A helical minibinder for Pseudomonas ParA

A glycine lies among the leucines and alanines of one helix in the target, the chromosome partitioning protein ParA from Pseudomonas. Having no side chain, it leaves a dip in a long, largely hydrophobic site edged with glutamates and glutamines.

The target sequence is: MNNKRRKRIAEICAQIETLKAQLENANSLKDEIEVLQGEEQESFDNLPESLQQGDKGQAMEQAVEALEEAAEQLENGLSAAIDALDEVLASLGNSSNGS

The starting design, a 66-residue minibinder that lays two helices along this site, is: SKEEIKEAIKALEKFAEAIASVIPVLIEYYKYHGGDSPRVSRLLKKLAEFADEHPETIEKIIEIIQ

Predicted complex (target, then binder):
Amino acid sequence: MNNKRRKRIAEICAQIETLKAQLENANSLKDEIEVLQGEEQESFDNLPESLQQGDKGQAMEQAVEALEEAAEQLENGLSAAIDALDEVLASLGNSSNGS
Amino acid sequence: SKEEIKEAIKALEKFAEAIASVIPVLIEYYKYHGGDSPRVSRLLKKLAEFADEHPETIEKIIEIIQ
């Protein structure tokens, strides 16, 4: 393996590491959505039963469900992306070892 | 390998779709609470920044393949 190819592989790995770090920062965004979900659920729980069963309570339940689904979708997409990038890094790391 | 890079691109596209589906949900939630929450507004800004980075991220991976 010549130096030109070795430098290209190292450059690719560095860019993938940067990308992976950016994706890992998205975990805080998922956590923030889950906080909003918990706050909306608590607001619903504190409503009088008559309002819980009315239009307002129905809207709050829909908001909780939408936030829950949003957090799940974000978590699933993030995990898949990070796992895929880790597999690429492992493959490129083996090539750079030169064994 | 090329197969592993293609799988990474697909996973990143799925992540971009997840962000795109979350943003409208948070916009509705923001409006639902009076359009005045600094925390929800800040979260929307962070998500928008991630949406911008994701298209550039895919382009960088494509350039790496070249």

All structures and binding changes described here are computed predictions, not laboratory measurements. Each variant is made from, and compared with, the best design so far, called the baseline.

The V25→L, Y29→N variant of the binder is predicted to lose affinity. In the baseline's first helix, V25 rests on the target's A66, while Y29 spans target L36, A63 and L67 and hydrogen-bonds to E40. Asparagine is probably too short to do the same, but the variant cannot be placed reliably on the target, and neither substitution can be blamed alone.

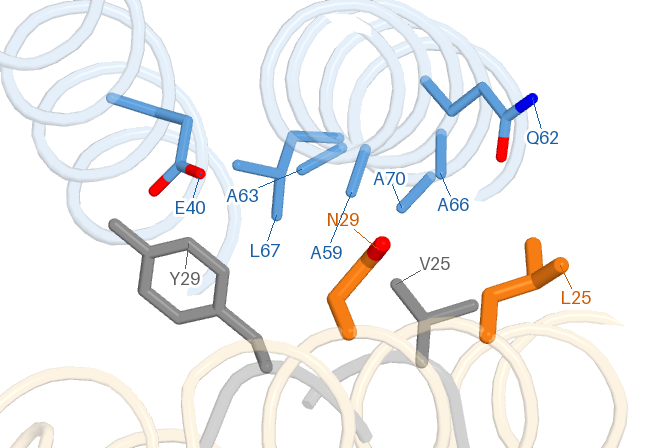
Y29→N and V25→L are shown near target E40, A63, A66 and L67, with old side chains gray, new ones orange and target residues blue. Dashes in these pictures mark polar contacts in a single prediction; the text goes by what most predictions agree on, which may be fewer bonds.

For F15→L, the computed result is tighter binding. This first-helix position faces the target's glycine, G77. Leucine stays against G77 and L78 while giving up the ring's contacts with target L23, A26 and L74. Elsewhere, binder V25 reaches target A70 and binder L43 reaches target I33, suggesting that the smaller side chain lets the helices settle better. The variant becomes the baseline.

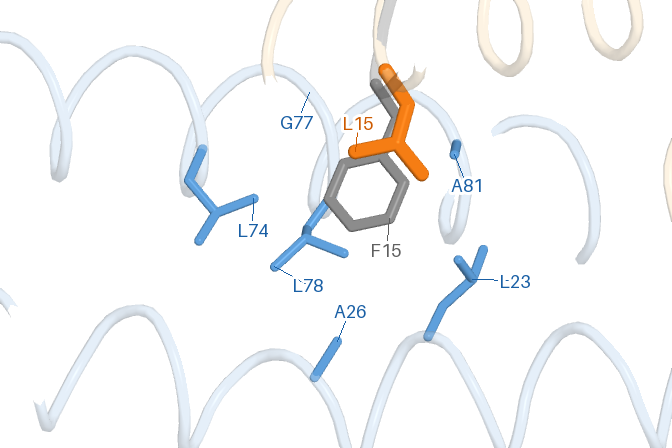
F15→L is shown among target L23, A26, L74, G77 and L78.

The binder bearing V40→M is expected to engage the target less tightly than the baseline does. Either side chain at this second-helix position touches target L36, but the newly acquired contacts with target A70 and I33 disappear. The longer methionine may prop the surfaces apart.

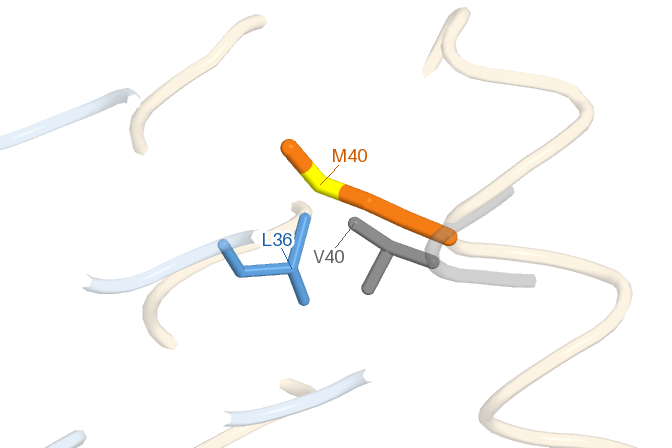
V40→M is shown beside target L36.

From what the model says, L15→V with E53→R likely diminishes binding. Valine still meets target G77 and L78, and binder position 53 only grazes target Q22 with either charge. Binder V25 loses target A70, and binder Y32 loses its hydrogen bond to target E40. A short, β-branched valine may fill the dip less well, though its effect is not isolated.

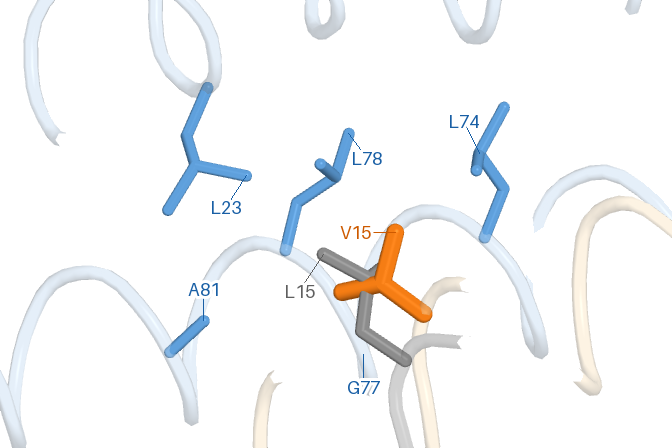
L15→V is shown opposite target G77, L78 and A81.

The L26→V variant is predicted to keep about the same affinity. Valine preserves this first-helix contact with target I33, and the loss of packing by binder L43 and F50, on target I33 and L78 respectively, has little apparent cost. With no gain, the baseline keeps leucine.

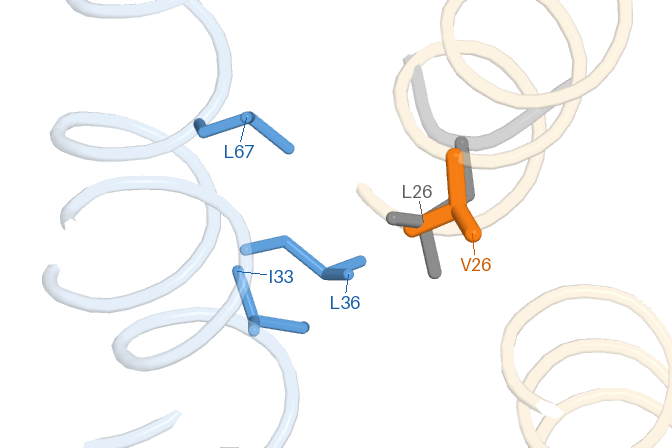
L26→V is shown with target I33, L36 and L67.

Weaker binding is computed for K46→V with I64→T, both in the second helix. The new residues still touch target L29 and I12, respectively, but valine cannot replace the lysine's salt bridge to target E32. That lost charge pair is a plausible cause, although the threonine and some loss of packing elsewhere may contribute.

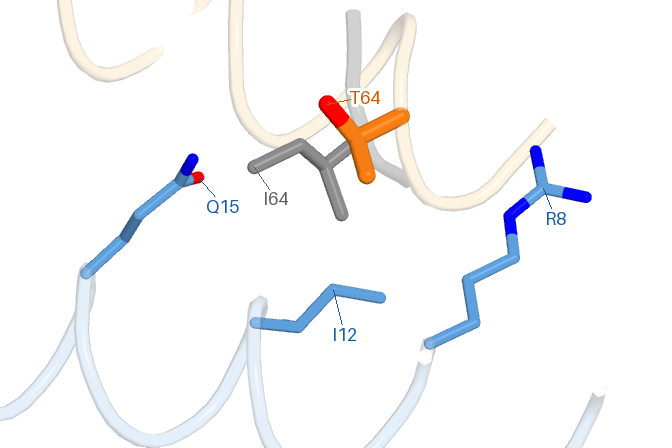
I64→T is shown near target R8, I12 and Q15.

The binder bearing S21→N and Y32→F is modelled as engaging the target more tightly than the baseline does. In the first helix, asparagine retains serine's hydrogen bond to target Q73. Phenylalanine gives up tyrosine's bond to target E40 and extends its packing from target A59 to M60 and A63. Without the hydroxyl, the ring may sit better on this nonpolar patch, but the credit belongs to the pair, and both are carried forward.

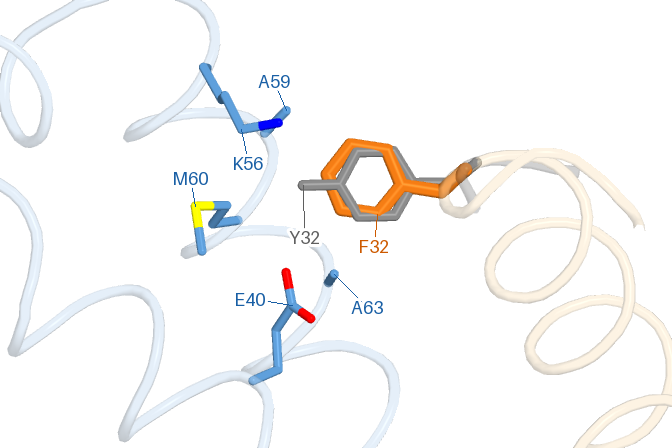
Y32→F is shown with target E40, A59, M60 and A63.

According to the model, F32→S likely diminishes binding. Serine makes no lasting contact where the ring covered target A59, M60 and A63, and the binder's nearby Y29 loses both target A63 and its hydrogen bond to E40. The ring thus appears to provide packing and to steady its neighbour.

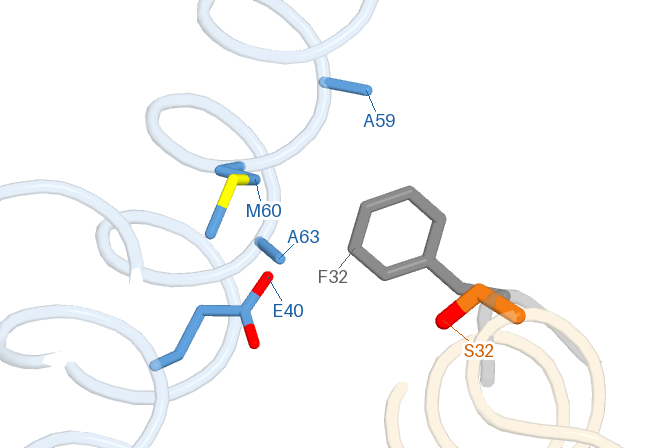
F32→S is shown facing target A59, M60 and A63.

The I5→L, Y29→R variant is predicted to lose a great deal of affinity. Leucine keeps isoleucine's contact with target V88. Arginine forms a salt bridge with target E40 but abandons L36 and L67, and binder E4 comes close to the like-charged target E87. The new charge pair seems a poor exchange for aromatic packing, with the caveat that two positions change.

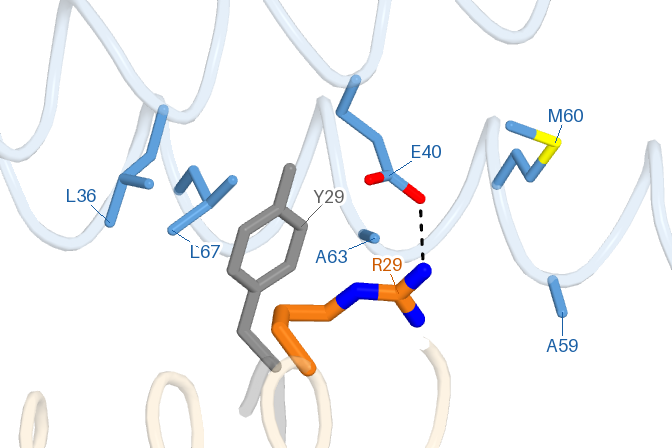
Y29→R is shown among target L36, E40, A63 and L67.

For E17→G, computed binding is essentially unaltered. Neither residue at this first-helix position has a persistent contact with the target. Glycine generally destabilizes helices, but no penalty is evident here, and the baseline stands.

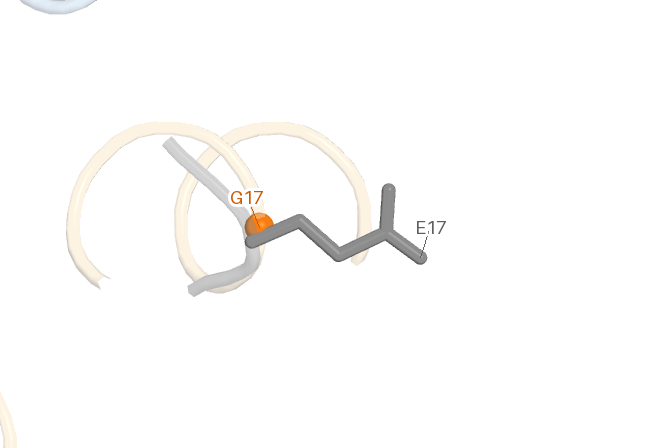
E17→G is shown with no target residue close enough to draw.

The binder bearing V40→I and L43→Y is expected to hold the target far less tightly than the baseline does. Isoleucine stays on target L36. Tyrosine keeps leucine's contacts with target L29 and E32, adds L36 and hydrogen-bonds to E32, while binder K46 loses its salt bridge to that glutamate. The added bulk may crowd this stretch of the second helix and displace the lysine.

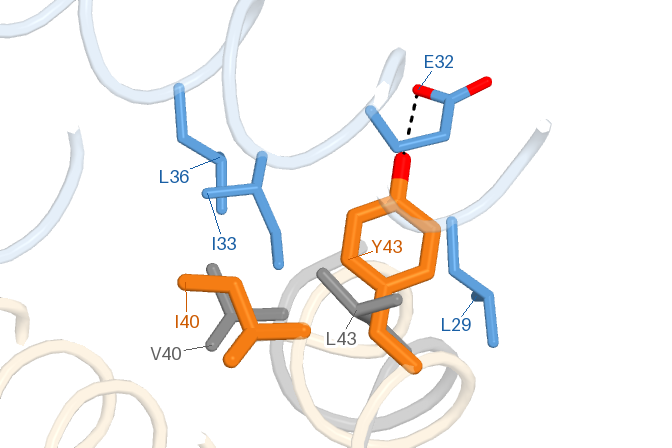
L43→Y and V40→I are shown against target L29, E32, I33 and L36.

The model indicates that L12→F likely weakens binding. Leucine in the first helix touches target L19, whereas the ring lies against target L23, A81 and L85. Binder A8 and A11 lose their contacts with target A84 and A81, as though the larger residue lifts the neighbouring turns away.

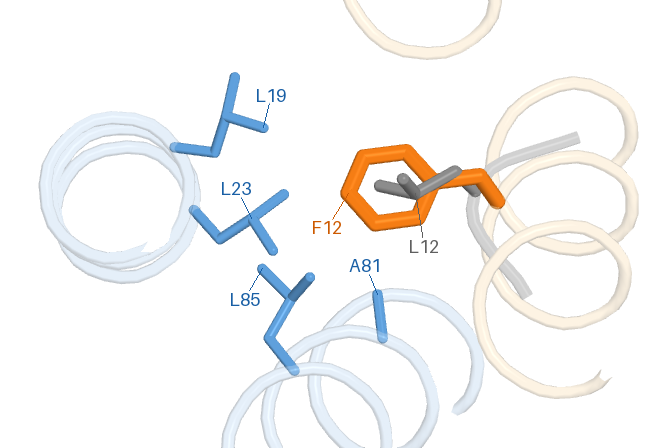
L12→F is shown among target L19, L23, A81 and L85.

The F50→M variant roughly keeps its predicted affinity. The second-helix ring covers target Q22, L23 and A26, of which methionine retains only A26. Binder L15 now reaches target L23, which may compensate. Phenylalanine remains in the baseline.

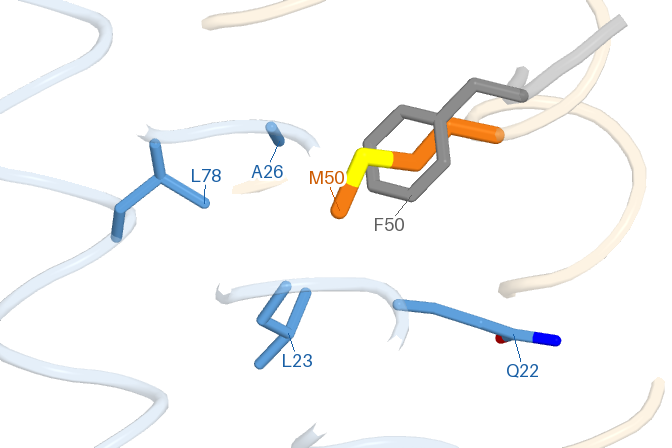
F50→M is shown near target Q22, L23 and A26.

Little change in binding is computed for T57→G with I64→T, near the binder's C-terminus. Glycine leaves target L19, which binder I61 takes up, while T64 keeps target I12 and hydrogen-bonds to Q15 and, through backbone, to R8. Neither substitution is adopted. Their tolerance points to K46→V as the likelier cause of the earlier loss alongside I64→T.

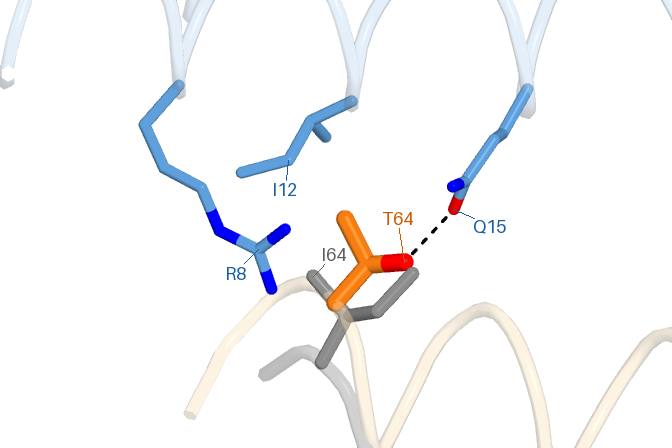
I64→T is shown alongside target R8, I12 and Q15.

The binder bearing K46→F and H54→R is predicted to engage the target much less tightly than the baseline does. Phenylalanine keeps target L29 but forfeits the salt bridge to E32, and arginine loses histidine's faint contacts with target L19, Q22 and L23. The result again suggests a role for the lysine's charge, although H54→R may share in the large loss.

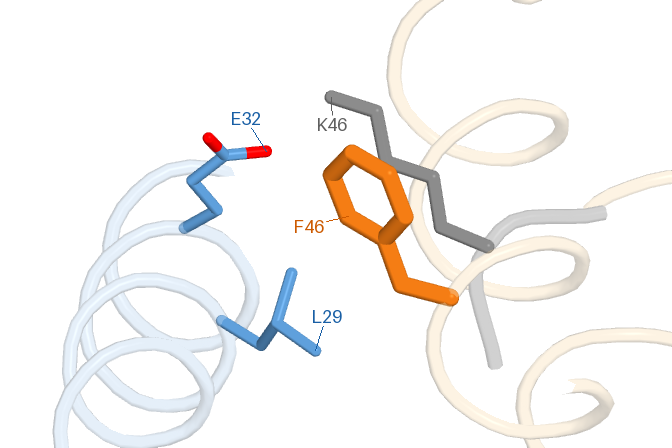
K46→F is shown beside target L29 and E32.

From what the model says, A8→I with L43→F likely diminishes binding severely. In the baseline, A8 fits against target A84, and L43 against target L29 and E32. Both substitutions add bulk at the interface, so crowding is a reasonable guess, but no dependable structure of the complex emerges to confirm it.

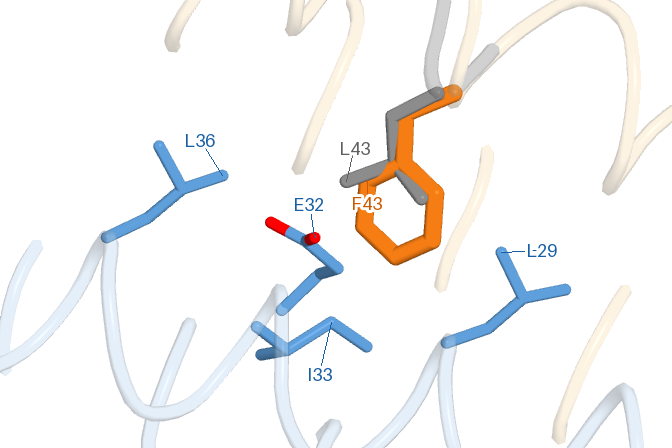
L43→F is shown with target L29, E32, I33 and L36.

The A11→V variant is expected to lose affinity. Alanine in the first helix touches target A81, and valine reaches A80 and A84 as well, so lost contacts do not explain the result. Facing alanines let helices approach closely, and a branched side chain may hinder that approach or form the helix less readily.

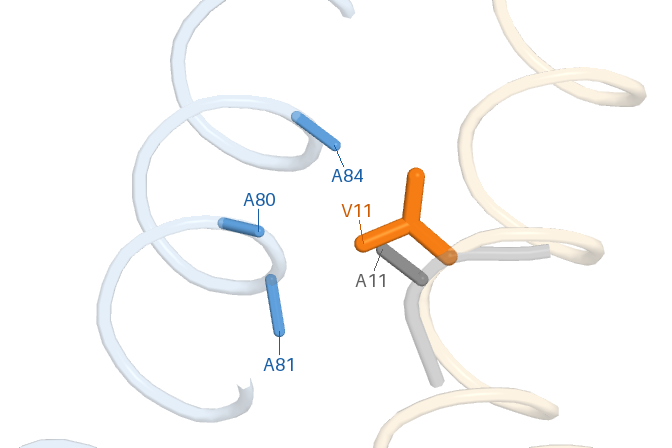
A11→V is shown opposite target A80, A81 and A84.

For I5→Q with L12→Y, the computed result is weaker binding. Glutamine lets go of target V88, while tyrosine exchanges target L19 for L23 and A81, much as phenylalanine does. Lost hydrophobic packing, an oversized ring or both could be responsible.

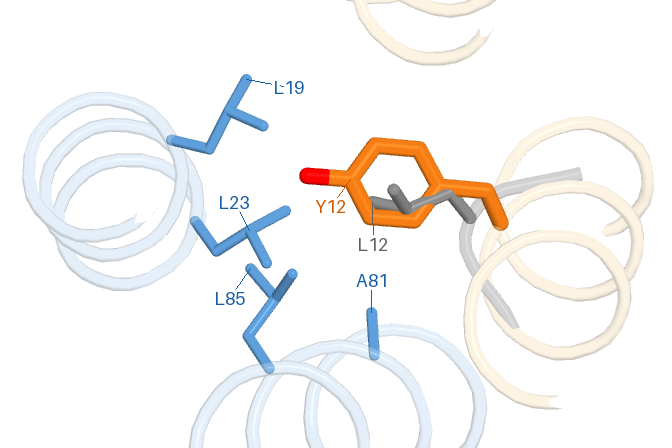
L12→Y is shown near target L19, L23, A81 and L85.

The binder bearing S1→P and R39→K is predicted to engage the target more tightly than the baseline does. At the N-terminus, serine only brushes target S91, whereas proline rests on L92. In the second helix, lysine preserves arginine's salt bridge to target E39 and also lies against L36. Binder L43 and I61 gain target I33 and L19, though binder L47 leaves target L29. Added nonpolar packing may explain the gain, which cannot be divided between the substitutions. Both are kept.

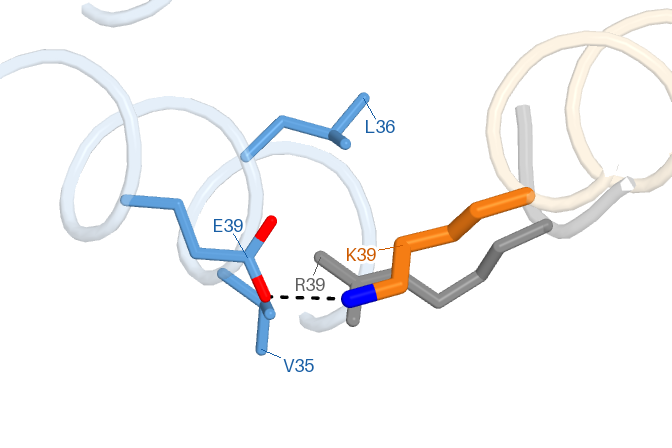
R39→K is shown with target V35, L36 and E39.

This variant is the best design overall. It carries S1→P, F15→L, S21→N, Y32→F and R39→K, has a confidently modelled interface, and is predicted to bind far better than the starting design.

Its sequence is: PKEEIKEAIKALEKLAEAIANVIPVLIEYYKFHGGDSPKVSRLLKKLAEFADEHPETIEKIIEIIQ

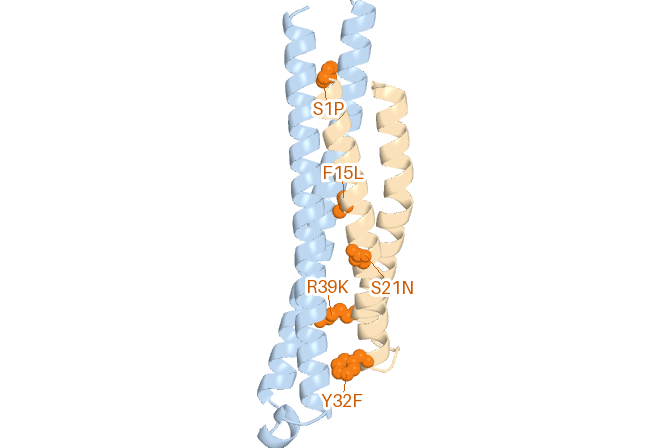
The whole final complex is shown with the target pale blue, the binder pale orange and the side chains that differ from the start as orange spheres.

The predictions favor a binder whose hydrophobic side chains match the space the target offers. Along the first helix, that means alanines at positions 8 and 11 against target A84 and A81, leucine rather than a ring at 12, and leucine at 15 over target G77. Rings are favored farther along, with tyrosine at 29 joining target L36, L67 and E40, and phenylalanine at 32 covering target A59, M60 and A63. Proline at 1 and asparagine at 21 belong to favorable pairs, though neither is tested alone.

Along the second helix, the predictions favor valine at 40 and leucine at 43, flanked by lysines at 39 and 46 that lie on target leucines and pair with target E39 and E32. Binder positions 17, 26, 50, 57 and 64 tolerate the substitutions tried. The changes to avoid, several inferred from paired substitutions, are extra bulk at 8, 11, 12, 40 or 43, removal of the ring at 29 or 32, and loss of the positive charge at 46.